Interviewer: A tyrosine in a loop crowded with aspartates marks this site on the target, a phosphotyrosine protein phosphatase I domain-containing protein.

The target sequence is: MNYLFICSRNQWRSPTAERIFAVGYGLSTRSAGTSRHAKHTISQKDIAWADRIFVMEHKHKQNIKEKFPQLLHHKKVIVLDIADDYQYMDEALIQILKDSMQPYLD

The starting nanobody is: QVQLVESGGGMVQPGGSLRLSCAASGFTIGDSTMSWVRRAPGKGPEWVSTIQKGIDKTYYADSVKGRFTISRDNAKNTLYLQMNSLKPEDTALYYCARYVSDGRGGKVTKHWGQGTQVTVSS

Predicted starting complex, target first:
């Protein structure tokens, strides 16, 4: 089961999710950003790899559906509603991610 | 010009309740993600609770889940923490904090109040 996490710049929210669910939960994870200036900009390869796709905000969902409409036709994109207010591995961000992902980890 | 003033602390017995307030000025409290953070004697800061800007989603540290409730009143520009079933380990200086992102890939800064003391002792 491959988990893909997406935010804008791939610096804080999505890399935190990638790490904590890989390390603490043993999941297969990747992260990417929607911005052309992201550390790793989202690609077709990432979407094809993913079984479950989680974005931090609704604007991220809109962006990837516009960019990859065919690849996403039969894939759910879940919006976590996590604001761009946290640096990498912020304690609050970690707990928010754990709480928000709980319904999807089983 | 941003100011956060915490109040409502005091001494209570275990099992008691307190309601903390954080009066905000210089910004609209509903437009910012807000948190409560506490510092127990001899320890570093510990995140307690967050209410997210715009949508009022709330989150809690495991140590306070089911006992504490964060809320805000936009008309009064005030953040609250309702603390029930208080325990000695809840003894700390409680701060409210405002999260501010620069939006340009740089920094997220936190604005802090001066704190209000909560002491839970029999």

How do they meet?

Designer: Every judgment of binding here, like every structure, comes from computation rather than experiment. Binder T33 and K53 engage target D85, binder Y99 and V108 rest against Y86, and binder Q52 hydrogen-bonds to that loop's backbone. The nanobody's framework residues W47 and Y59 lie against a neighbouring target helix.

Interviewer: What does V108I do in the binder's CDR3?

Designer: Predicted binding is essentially unchanged. Isoleucine rests against target D85, Y86 and Q87 just as valine does, so its extra carbon finds no new partner. Valine stays.

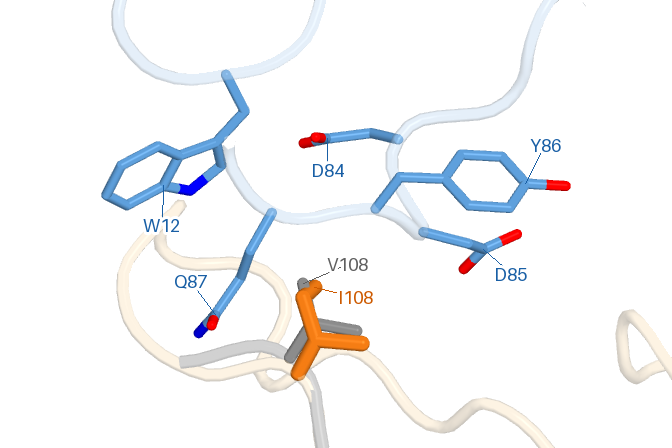
V108I beside target D85, Y86 and Q87, with the old side chain gray, the new one orange and target residues blue. The close-ups each come from a single predicted structure, whose polar contacts are dashed; the text counts only contacts that most of the models share.

Interviewer: And K107R, next door?

Designer: The modelled interaction stays about the same. Lysine has no consistent target contact, and arginine only grazes target Q87, so the mutation is dropped.

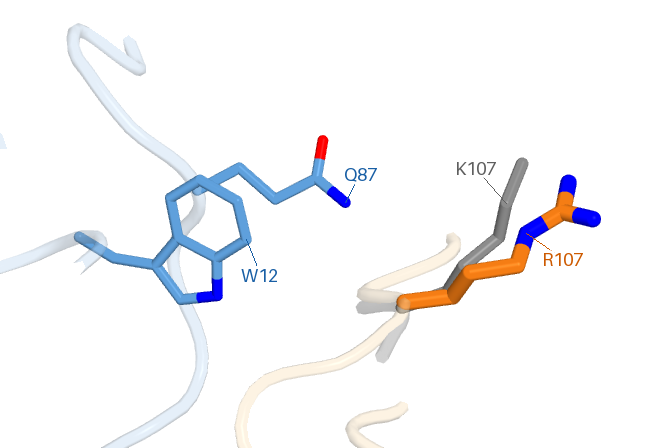
K107R with target W12 and Q87.

Interviewer: What about G106N in the same loop?

Designer: Predicted binding holds level. Glycine brushes target W12, and asparagine adds only a glancing contact with R9. The parent sequence keeps glycine.

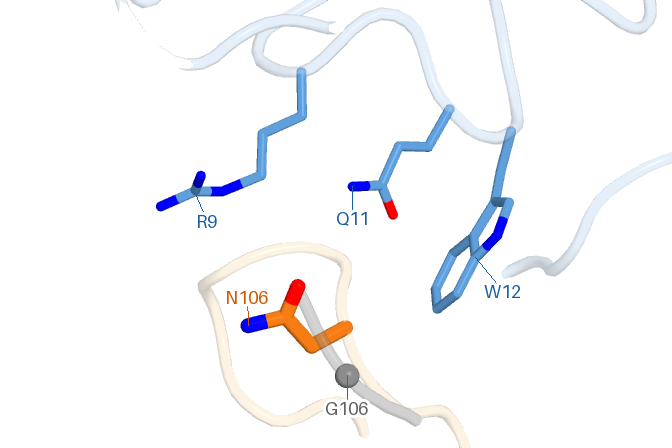
G106N with target R9, Q11 and W12.

Interviewer: How does T50A fare in CDR2?

Designer: The modelled interaction gets weaker. Threonine lightly touches target Y86, A92 and I96, while alanine reaches only I96. Binder W47 also trades its packing on target E91 for I96, and binder Q52 loses its packing on I82. Threonine, which stays, may fill space that positions these neighbours.

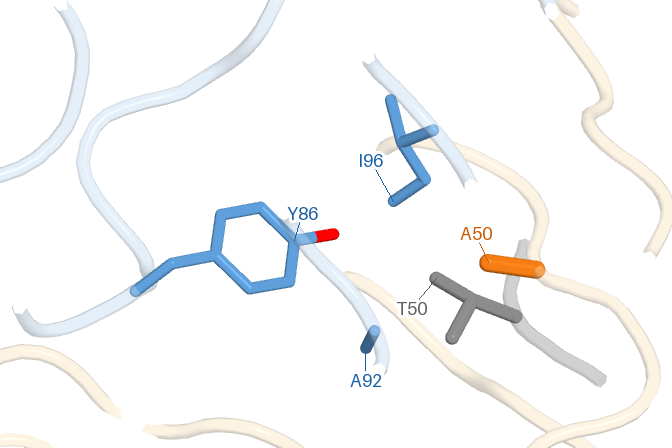
T50A with target Y86, A92 and I96.

Interviewer: And K53R, also in CDR2?

Designer: Predicted binding is improved. Arginine keeps the salt bridge to target D85 and also packs against it, although binder S101 loses its hydrogen bond to the target's D84 backbone. The broad, flat guanidinium group probably offers more contact surface for the same charge. R53 joins the parent sequence.

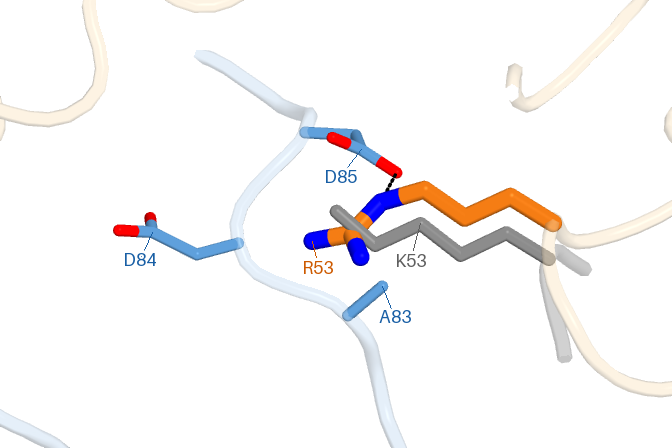
K53R with target A83, D84 and D85.

Interviewer: What happens with S101F in CDR3?

Designer: Predicted binding is sharply reduced, so serine stays. In this parent it only skims target D84 and D85, whereas phenylalanine packs against D84. The contacts alone don't explain so large a loss, though a bulky nonpolar ring may cut the aspartate off from water.

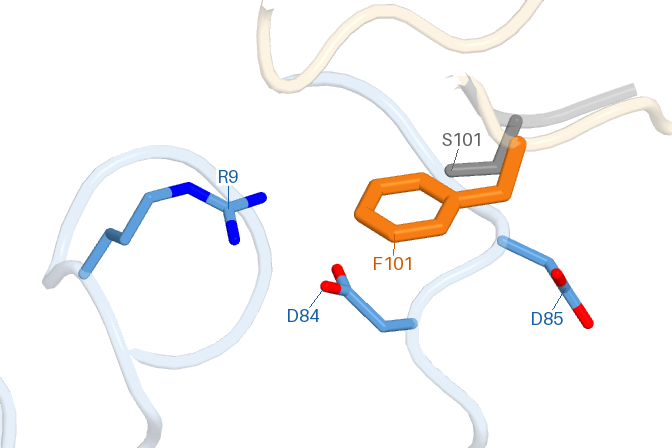
S101F with target R9, D84 and D85.

Interviewer: What about Q52K in CDR2?

Designer: The modelled interaction gets much weaker. Glutamine hydrogen-bonds to the backbone of target D81 and A83 and rests against A83. The lysine variant cannot be placed reliably, so its contacts are unknown. Positive charge seems no substitute for the amide, which both donates and accepts hydrogen bonds. Glutamine remains.

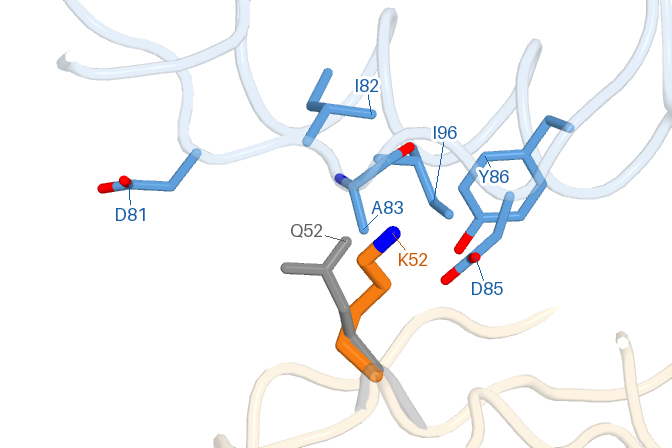
Q52K laid onto the parent's pose, with target D81, A83 and Y86.

Interviewer: And K57I, further along CDR2?

Designer: Predicted binding is reduced. Here lysine packs against target D81 and forms a salt bridge with it, while isoleucine hardly reaches it. Binder S101 regains its bond to the target's D84 backbone, but that apparently cannot offset leaving D81 without this polar partner. Lysine stays.

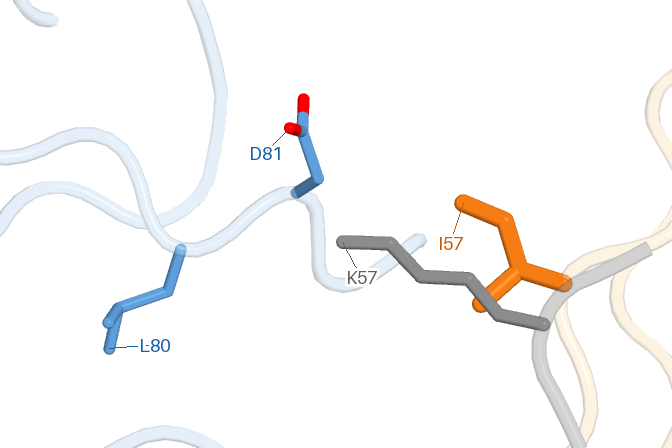
K57I with target L80 and D81.

Interviewer: What does Y99R do in CDR3?

Designer: The modelled interaction gets stronger. Tyrosine simply lies against target D85 and Y86. Arginine keeps the Y86 packing, hydrogen-bonds to the D85 backbone and forms a salt bridge with D90. A long, positive side chain appears to suit this acidic stretch, and R99 is carried forward with R53.

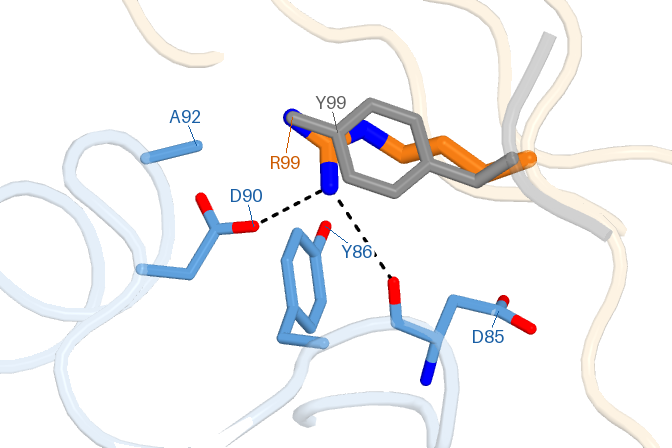
Y99R with target D85, Y86 and D90.

Interviewer: How does G106N fare on this parent sequence?

Designer: Predicted binding is about the same. Glycine's backbone now hydrogen-bonds to target Q87. The variant exchanges that for faint contacts with R9, Q11 and W12, while binder V108 gains packing on target W12. These changes may cancel, and glycine stays.

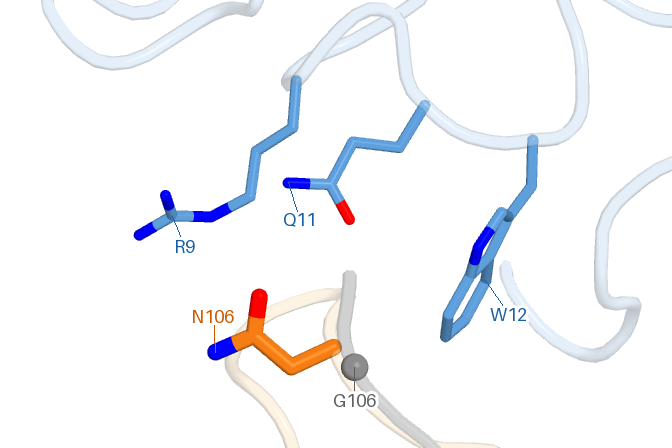
G106N on the updated parent, with target R9, Q11 and W12.

Interviewer: And V108I on this parent?

Designer: It leaves the modelled interaction much as it is. Both side chains again cover target D85, Y86 and Q87, so valine seems large enough and is retained.

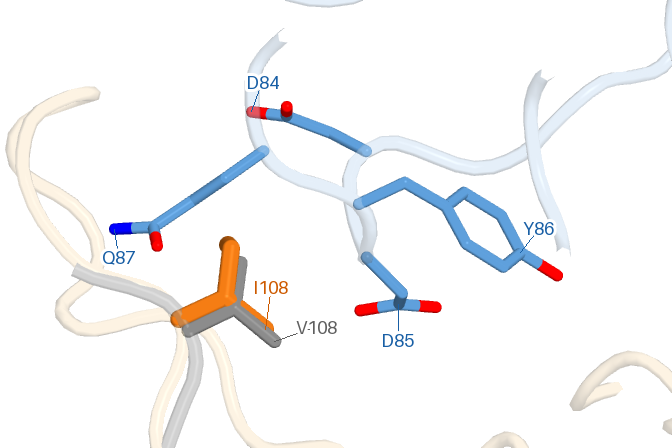
V108I on the updated parent, with target D85, Y86 and Q87.

Interviewer: What about G54N in CDR2?

Designer: There is no real change in predicted binding. Neither residue makes lasting contact with the target, and the mutation is set aside.

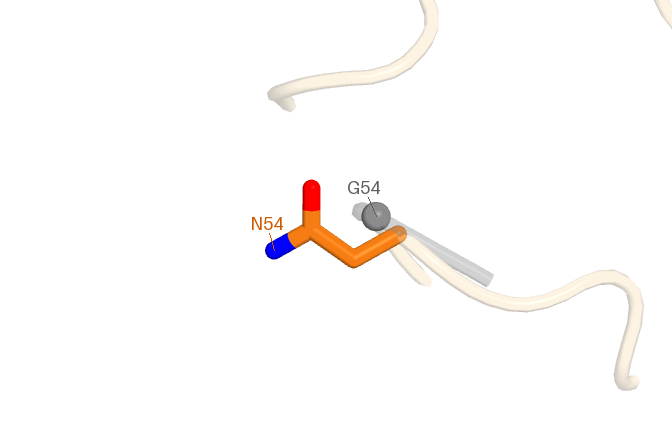
G54N, with no target residue close enough to draw.

Interviewer: What happens with T33P in CDR1?

Designer: Predicted binding is greatly reduced. Threonine packs against target D85 and hydrogen-bonds to it. Proline packs against D85 and Y86 but cannot donate a hydrogen bond. Binder Q52 also loses its hold on target D81 and A83, suggesting that proline disturbs how the loops sit. New packing between binder Y59 and target D99 doesn't compensate, so threonine stays.

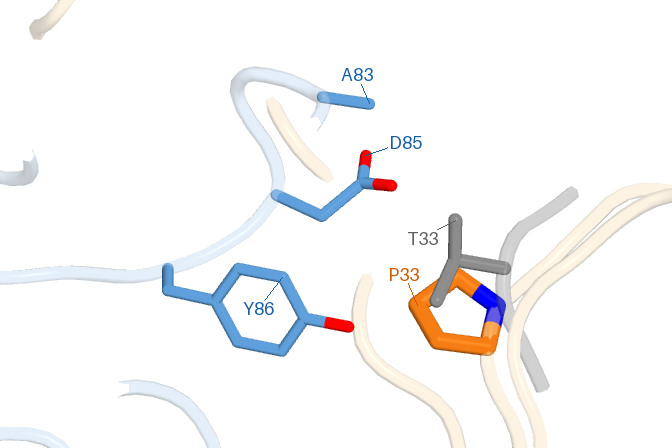
T33P with target A83, D85 and Y86.

Interviewer: And Q52H, back in CDR2?

Designer: The modelled interaction gets weaker. Histidine keeps the bond to the target's D81 backbone, packs against I82 and Y86, and hydrogen-bonds to Y86. However, it gives up both the backbone bond and the packing at A83, which seem to matter more. The parent keeps glutamine.

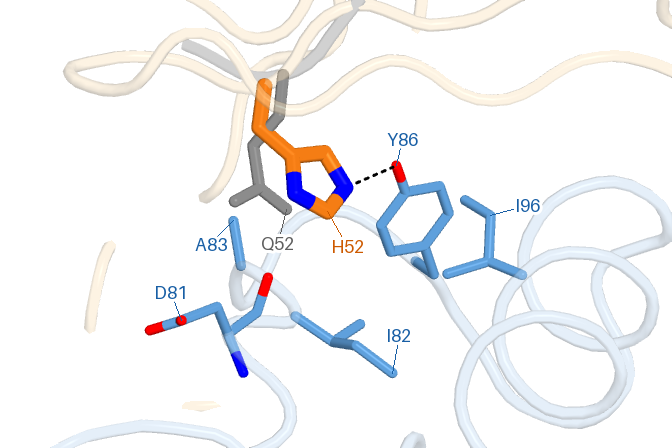
Q52H with target D81, I82, A83 and Y86.

Interviewer: What does I55N do in that loop?

Designer: Predicted binding is improved. Isoleucine only brushes target D81, whereas asparagine hydrogen-bonds to both its backbone and its side chain, plausibly a better match for an aspartate. Binder Q52 gains a hydrogen bond to target Y86, while binder K57 loses its bond to the L80 backbone and its packing on D81. N55 enters the parent sequence.

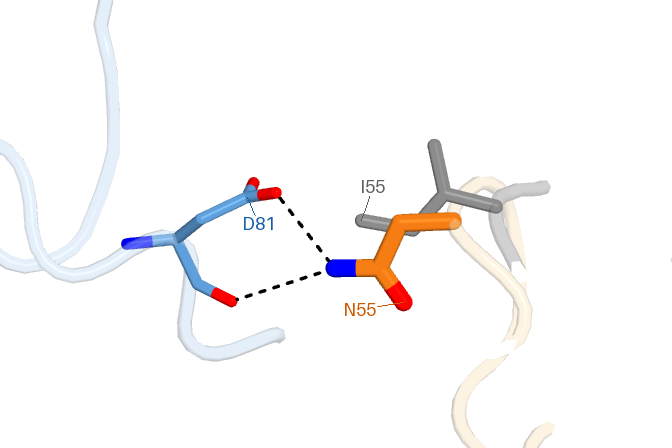
I55N with target D81.

Interviewer: How about R104Q in CDR3?

Designer: Predicted binding is effectively unchanged. Either residue hydrogen-bonds to target R9 through its own backbone, which probably explains why the side chain matters little. Arginine stays.

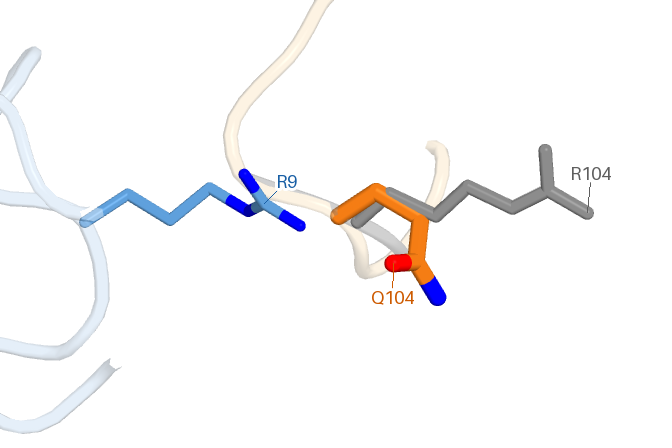
R104Q with target R9.

Interviewer: And K57N in CDR2?

Designer: The modelled interaction holds steady. Lysine now only grazes target L80 and D81, and asparagine grazes D81, although binder N55 loses its bond to that side chain. Lysine may matter less once N55 holds the D81 backbone, or a polar replacement may be gentler than isoleucine. The mutation is not kept.

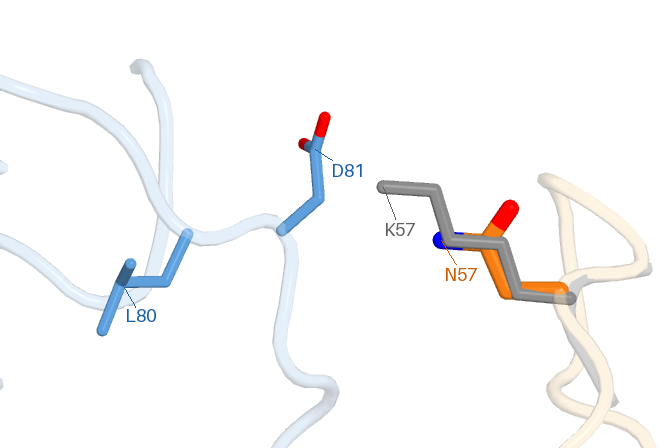
K57N with target L80 and D81.

Interviewer: What happens with Q52D?

Designer: Predicted binding is reduced by a wide margin. Aspartate keeps the hydrogen bond to target Y86 but loses the backbone bonds to D81 and A83 and the packing on I82 and A83. Binder N55 also loses its bond to the target's D81 side chain. Aspartate is probably too short, and its charge unwelcome beside an acidic loop. Glutamine stays.

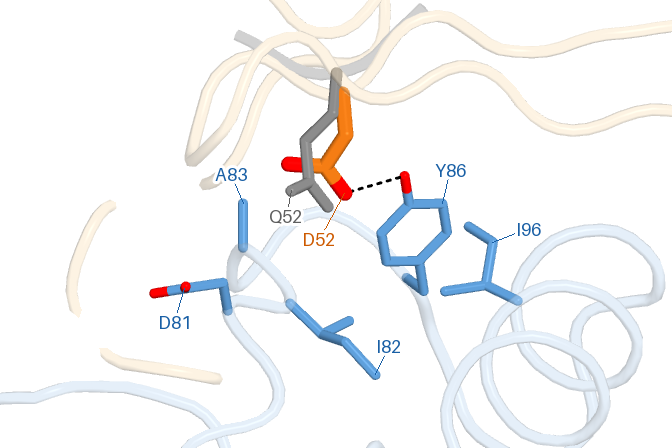
Q52D with target D81, I82, A83 and Y86.

Interviewer: Which design comes out best overall?

Designer: The one carrying K53R, Y99R and I55N. Its predicted binding is greatly improved over the start, and its interface is modelled with confidence.

Its sequence is: QVQLVESGGGMVQPGGSLRLSCAASGFTIGDSTMSWVRRAPGKGPEWVSTIQRGNDKTYYADSVKGRFTISRDNAKNTLYLQMNSLKPEDTALYYCARRVSDGRGGKVTKHWGQGTQVTVSS

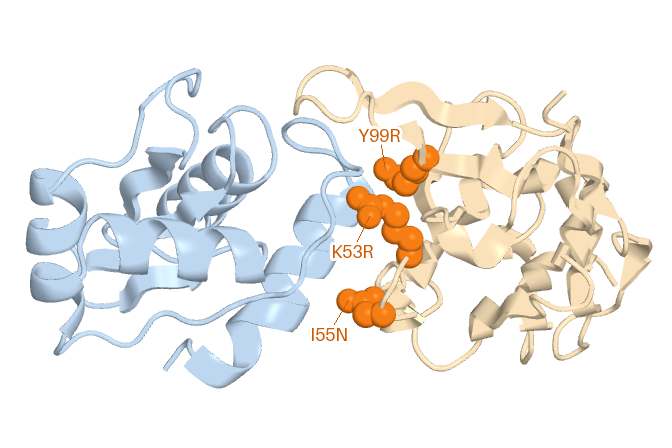
The final complex, with the target pale blue, the binder pale orange and the side chains from K53R, I55N and Y99R as orange spheres.

Interviewer: So what does this target want from a binder?

Designer: The predictions favor side chains that engage both the charges and the backbone of its acidic loop. In the binder, that means arginine at 53 for target D85, arginine at 99 for D90 and the D85 backbone, and asparagine at 55 for D81. They also favor glutamine at 52, spanning the target's D81 and A83 backbone, threonine at 33, bonding to D85, and threonine over alanine at 50.

Around this core, binder V108 covers target D85 to Q87, the CDR3 backbone reaches target R9 and W12, and binder W47, Y59 and K65 meet the helix. The mutations tried at binder positions 54, 104, 106, 107 and 108 make little predicted difference.

The predictions argue against proline at 33, phenylalanine at 101, isoleucine at 57 while lysine there pairs with target D81, and lysine, histidine or aspartate at 52. Even on this acidic surface, positive charge appears to help only where it reaches a partner without sacrificing the hydrogen bonds from binder Q52.